The target is the cell division protein FtsQ from Fusobacterium.

Target sequence: MIPSQFLNLDIFKIKKINIGENSKILNEELSAVAEKIYDKSIWQIDMKKLKQELSKDIRLESVEISHDKVGELNFKVEEKELLYYAQIGERIYLMDKKGEVFGYFNERDKMSLPLLVSKDGKNVSSLVEVLSNLQEYSFYDSISQIYEVDRNRIDIILIDGTKIFTNTSVDKKKYKVAMALYFEIIKNKKIAYMDLRFQDFIIRYVEDDNGR

Starting nanobody, numbered sequentially like the target: QVQLQESGGGLVQPGGSLRLSCAASGLTSRRFAMGWFRQAPGKEREFVAMIYWANGRTDYADSVKGRFTISRDNGKNTVYLQMDSLKPEDTAVYYCAAEPIFPGYLDRSEPSYSWGQGTQVTVSS

Computed backbone of the complex, before any changes:
């Protein structure tokens, strides 16, 4: 058993804390944490507790703390990625790919993102499941809104006004075909809606001024 | 901040051709439209052509349909305007423009274009 006076030797004290590339606000907060542990002995720091406290921040996807060298700590954090806005009731939230809200919409910093609309939040996971079928196929960039109409109908509104009628039972392969059809058709025609809920695709076009 | 750099303007005879290019930096998403406006001396700036990045759809002013072609290089956030069969009335400063495309639930009363510095195109008989 090493006597406690050896555990306080200067060689065991934290002299360098490395913080990765993160947003300015997060780096300022991590730097503040670093200042509280600087020059403390590595043996005096409860790394598990420190990780737990850092992980309470709902903006973070993950937190890792490592020490490869005596006297050096590395903070590696991953921030959640903003992919959706979510209107739940009357408020708009920031939402990640998993459907987790982690902040509030700010008009000053608004980005062009898909909006998930839910009256009470109970159907958020179903809407996120539908959205997950579209992320691999570049269709995400075209999405304006998604919301549930009823138990058998979810509407996806595209930026160009095209409507997609779907539900949670539509299989992933059908979305791939739907995307291919959409991009081919819009070269020459405007689509009013595509209904994916049946075995075949049901597509209705917008008539132009010449009756086409 | 979005920054736009035009090139390719110049002097050309009627019936000739020019190709304009515009490179964008500072775009944070693929949800934008990018293209061209022009302004002749003493006239209002007018729309020429636009390409929508998400789906590749293009729009042209009636005055240039069939003569001008807008295209893009997805990997470089660069748009091109091929101008053929040029006429003296095409003489103008051509401005590259970029606009984020917001879904309708983010209501905006007017377009919010980022503008380039402009490049002069002169079609002289």

Every structure and binding effect we discuss is a computer prediction, not a measurement.

## Variant 1: P103Q

We begin in the binder's CDR3 with P103Q, replacing a proline that rests against target S112 and S144. Predicted binding by this variant trails that of the incumbent, our starting design. The model cannot place it reliably, so we have no new contacts to read. Perhaps the long, flexible glutamine fits poorly where the compact ring sat.

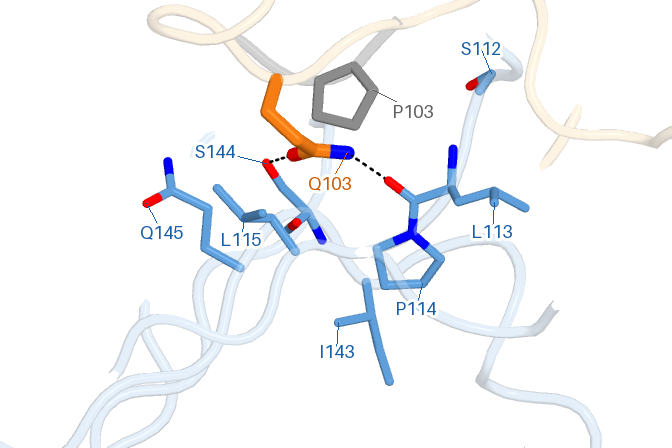
P103Q near target S112, S144 and Q145, with the old side chain in gray, the new one in orange and target residues in blue. Throughout, dashed lines are the polar contacts of just the one model drawn; the text follows the consensus of the predictions, so the two can differ.

## Variant 2: R31Y and Y105W

Binder R31, in CDR1, hydrogen-bonds to the backbone of target S112, Y140, D141 and I143. Binder Y105, in CDR3, lies against target Y85, L115 and Q145 and hydrogen-bonds to the backbone of L113. With R31Y and Y105W, predicted affinity falls. No dependable pose emerges. Tyrosine probably cannot reproduce arginine's fan of hydrogen bonds, but either mutation could be responsible.

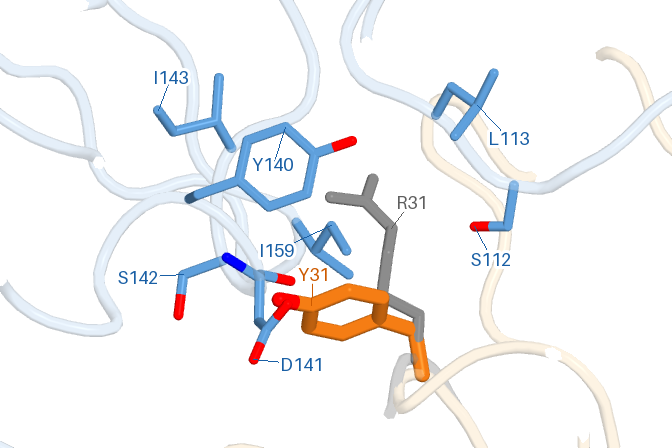
R31Y, overlaid on the earlier design's pose, near target S112, Y140, D141 and I143.

## Variant 3: Y105F

Y105F keeps the binder's ring beside target Y85 and L115 and removes only the hydroxyl. With it in place, modelled binding is weaker than for the incumbent. The pose is uncertain, but the hydroxyl's bond to target L113 may be what helps an aromatic ring settle here.

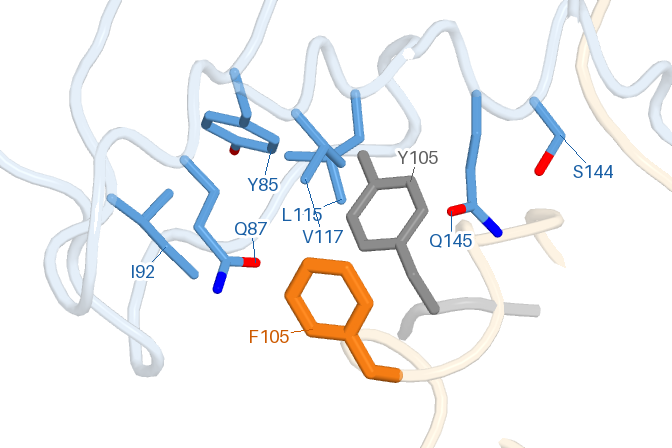
Y105F near target Y85, L115 and Q145.

## Variant 4: I101H and F102S

In CDR3, binder I101 touches target I159 and makes a backbone hydrogen bond to target S112, while binder F102 covers target K110, M111 and S112. In this model, I101H and F102S appear to leave the binder worse at binding. We get no trustworthy placement. Both mutations trade greasy side chains for polar ones, so lost packing is a plausible cause.

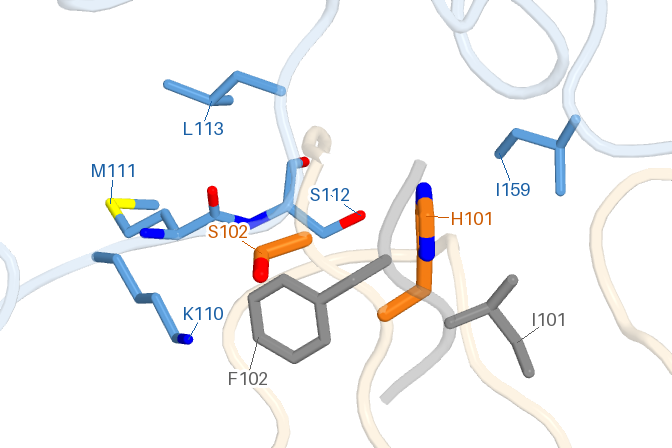
I101H and F102S, overlaid on the earlier design's pose, near target K110, M111, S112 and I159.

## Variant 5: F102R and P103S

F102R and P103S replace the binder's ring on target K110 to S112 and its proline beside target S144. Relative to the incumbent, the pair is predicted to disfavor complex formation. The complex is again poorly defined. Arginine may be repelled by target K110, or serine may loosen the loop; we cannot separate the two.

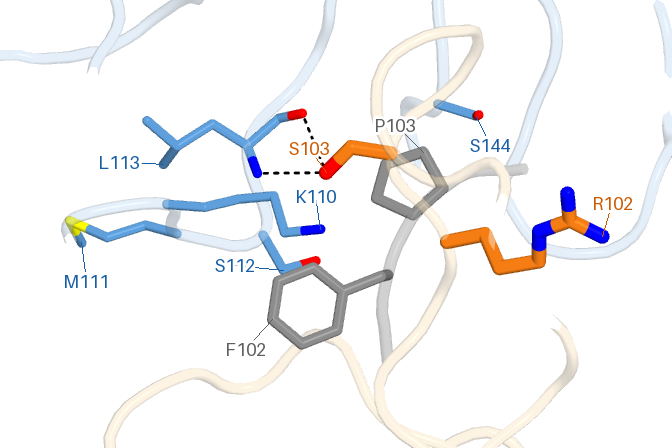
F102R and P103S near target K110, M111, S112 and S144.

## Variant 6: G104E and Y105I

G104E replaces a binder glycine that only grazes target S144, and Y105I replaces the tyrosine lying on target Y85, L115 and Q145. Against the incumbent, this variant likely wins on predicted binding, and we carry both mutations forward.

Binder E104 makes a backbone hydrogen bond to target Q145, and I105 packs against target L115. Binder R31 gains a bond to the backbone of target L113, and binder R108 no longer sits near the like charge of target K110. So the tyrosine is dispensable in this setting. The loop may have reseated, though neither mutation can claim the credit alone.

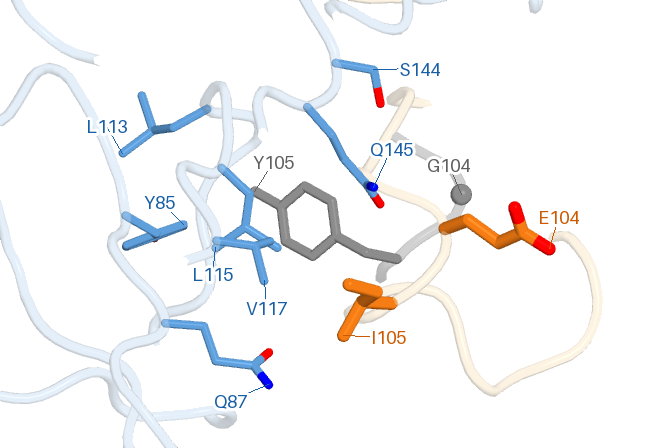
G104E and Y105I near target L115, S144 and Q145.

## Variant 7: P100I

P100I changes a CDR3 proline with no lasting target contact. Predicted binding surpasses that of the incumbent, so we keep it. The isoleucine merely brushes target S112, and binder R31 loses a hydrogen bond from its own backbone to that serine. The contacts do not explain the gain; an effect on loop shape is possible.

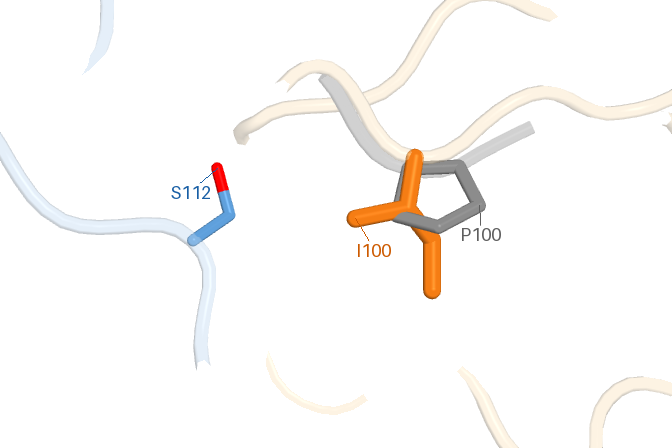
P100I beside target S112.

## Variant 8: R31Y and R57H

Here R31Y, at the binder arginine that grips the target backbone, comes with R57H in CDR2. In the incumbent, binder R57 forms a salt bridge with target D160 and hydrogen-bonds to its backbone. With these mutations, computed affinity falls sharply. No reliable pose remains. Neither replacement offers arginine's reach and steady positive charge, so both sites may suffer.

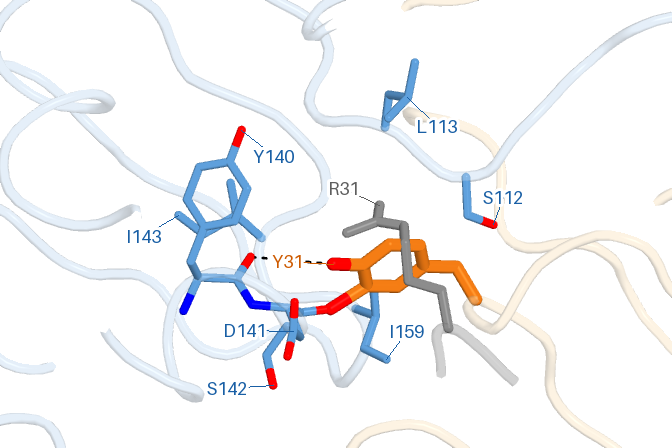
R31Y near target S112, Y140, D141 and I143.

## Variant 9: P103N

Binder P103 now packs against target L115 and Q145. With P103N in place, predicted binding is about the same as for the incumbent, and the proline stays.

The asparagine keeps the L115 contact and hydrogen-bonds to target S144, and binder D107 gains a salt bridge with target K110. However, binder Y52 leaves target I159 and D160, and binder R57 loses its bond to the D160 backbone. These changes may cancel. Proline is evidently not obligatory, at least in this remodelled loop.

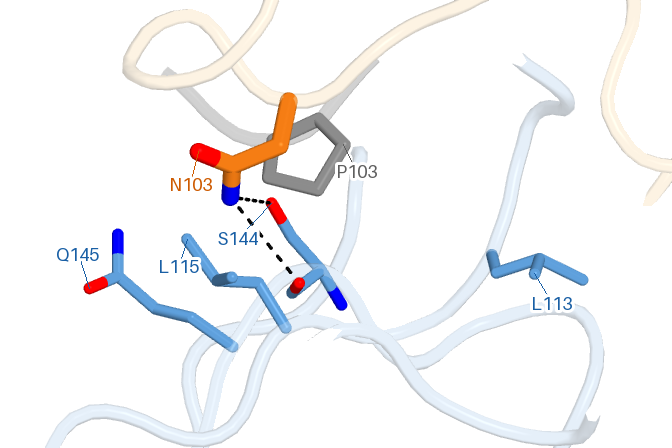
P103N near target L115, S144 and Q145.

## Variant 10: R31S and N55V

R31S shortens the binder's backbone-gripping arginine. N55V replaces a CDR2 asparagine that hydrogen-bonds to target D160 and Y182 and touches F183 and I186. In this model, the pair appears to leave the binder much worse at binding. There is no credible pose to inspect. Serine is probably too short to span arginine's partners, though valine's loss of hydrogen bonding could contribute.

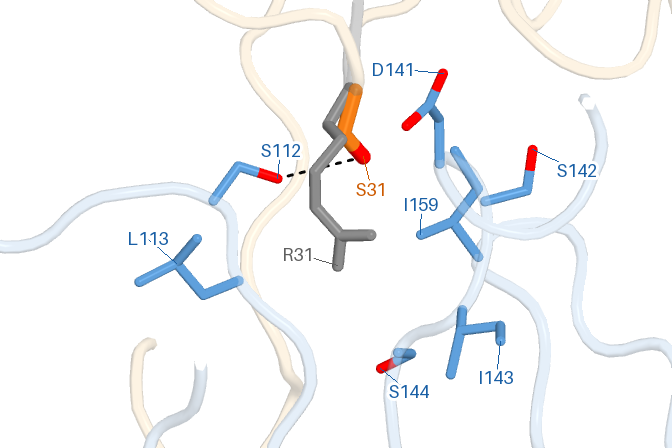
R31S near target S112, D141 and I143.

## Variant 11: N55S and F102Y

N55S shortens that same binder asparagine beside target D160 and Y182, and F102Y adds a hydroxyl to the binder's ring on target K110 to S112. Relative to the incumbent, they seem to favor the modelled complex, and both are carried forward.

Binder S55 touches just target Y182, Y102 preserves the ring's packing, and binder R57 gains a hydrogen bond to target T162. The asparagine's bonds are therefore not essential. A smaller residue may let CDR2 settle better, but the tyrosine could equally be responsible.

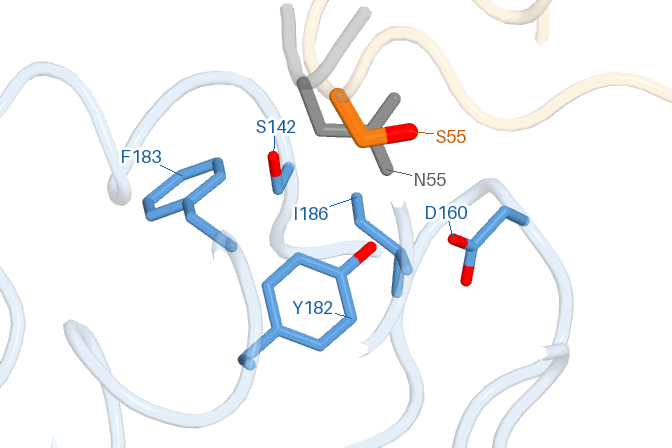
N55S near target D160, Y182, F183 and I186.

## Variant 12: I100F

I100F enlarges the binder isoleucine that skims target S112. Against the incumbent, it likely loses on predicted binding. Phenylalanine makes no closer contact, and binder E104 loses its backbone hydrogen bond to target Q145. The bulkier ring may nudge CDR3 out of position.

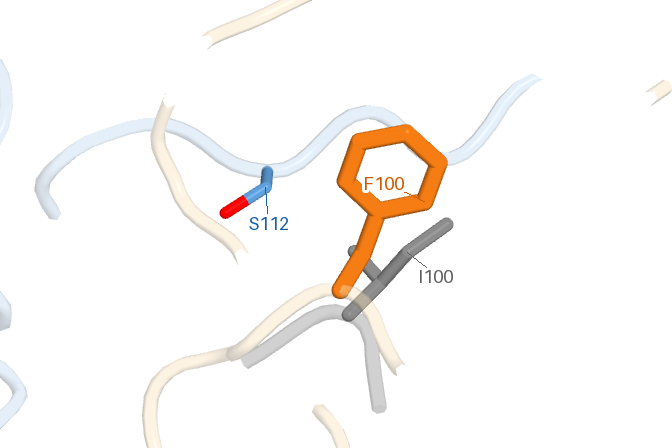
I100F beside target S112.

## Variant 13: Y102H and I105L

Y102H changes the binder's ring on target K110 to S112, and I105L reshapes the side chain on target L115. Predicted binding trails far behind that of the incumbent. The model finds no convincing arrangement. Histidine's smaller, more polar ring may pack less well, or leucine's different branching may fit badly.

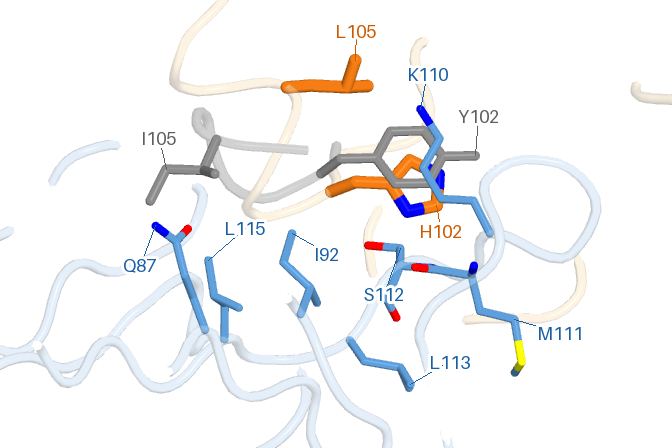
Y102H and I105L, overlaid on the earlier design's pose, near target K110, M111, S112 and L115.

## Variant 14: S112N

S112N concerns the binder's own S112, a CDR3 residue with no stable target contact. With this mutation, predicted affinity stays about where it was, and we keep the serine. The asparagine also stays clear of the target, which probably explains the tie. A salt bridge appears between binder framework K65 and target D208, without evident benefit.

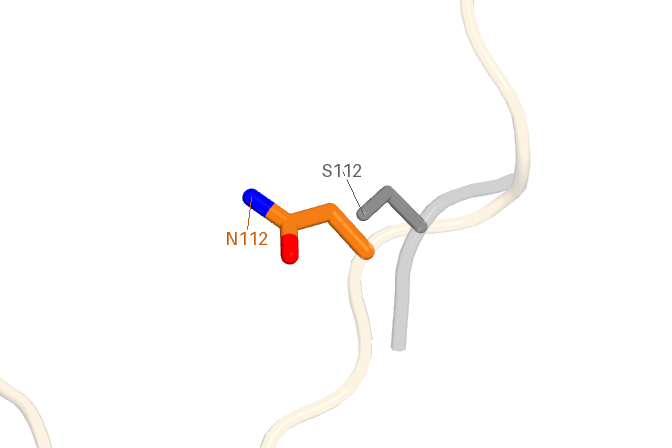
Binder mutation S112N, with no target residue close enough to draw.

## Variant 15: R31W

R31W alone replaces the binder arginine that now bonds to the backbone of target S112, L113, Y140, D141 and I143. With it in place, modelled binding is much weaker than for the incumbent. No dependable pose is found. This variant isolates position 31, and suggests that bulk cannot substitute for arginine's charged hydrogen-bond donors.

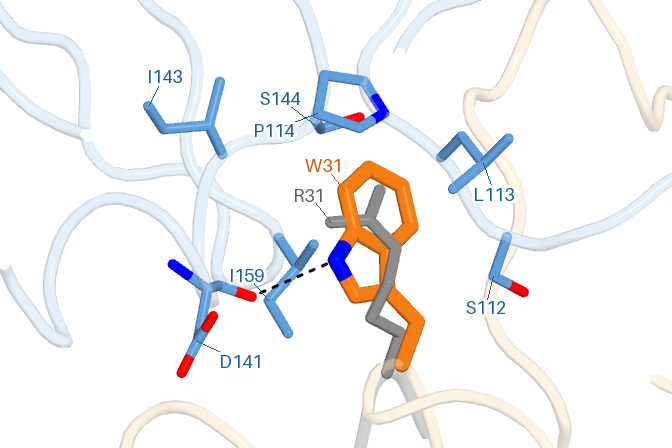
R31W near target S112, L113, D141 and I143.

## Variant 16: A33R

A33R replaces a CDR1 alanine that makes no persistent target contact. In this model, it appears to leave the binder better at binding, and we keep it. The arginine does not engage the target either, and binder R57 loses its bond to target T162. The contacts leave this gain unexplained.

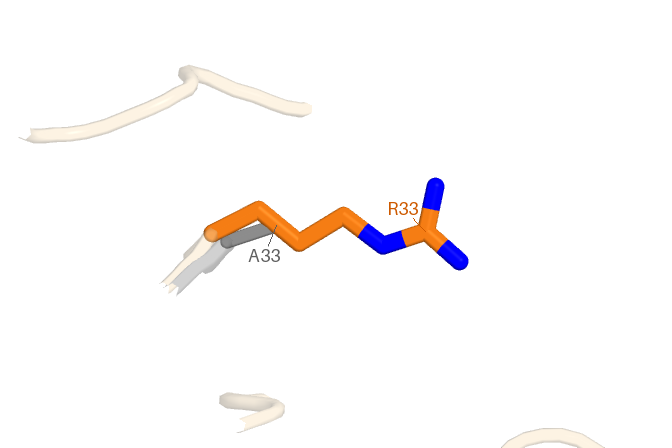
A33R, with no target residue close enough to draw.

## What the predictions favor

Our best design carries A33R, N55S, P100I, F102Y, G104E and Y105I. It is predicted to bind far better than the start, with a confidently modelled interface.

Final sequence: QVQLQESGGGLVQPGGSLRLSCAASGLTSRRFRMGWFRQAPGKEREFVAMIYWASGRTDYADSVKGRFTISRDNGKNTVYLQMDSLKPEDTAVYYCAAEIIYPEILDRSEPSYSWGQGTQVTVSS

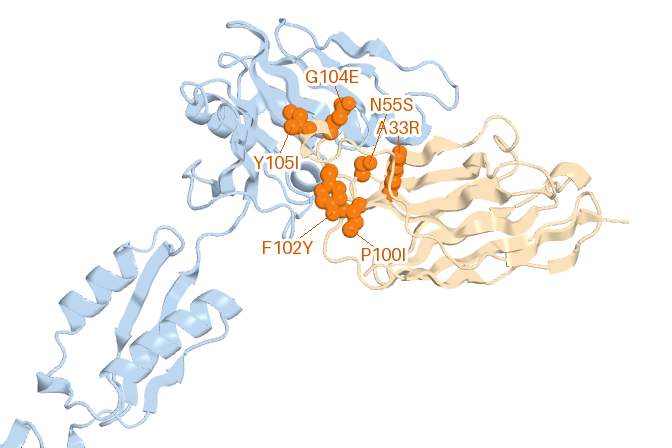
The final complex, with the target in pale blue, the binder in pale orange and the mutated side chains as orange spheres.

Above all, the predictions favor arginine at binder position 31, bonding to the target backbone around S112 and D141. Every variant replacing it does worse. Positive charges also meet the target's acids, with binder R30 on D141 and R57 on D160, while binder D59 pairs with target K190. These pairings are never tested alone.

In CDR3, the favored surface is largely hydrophobic: binder I101 on target I159, a tyrosine or phenylalanine at 102 over target K110 to S112, P103 and I105 on target L115, and L106 on target Y85 and F105. Support for I105 comes jointly with E104, and support for a small serine at 55 comes jointly with Y102. Isoleucine at 100 and arginine at 33 help despite little or no contact.

The predictions advise against replacing R31, or placing phenylalanine at 100. In the starting loop, they also disfavor glutamine at 103 and phenylalanine at 105. Serine, arginine and histidine at 102 look risky, although each comes with a second mutation.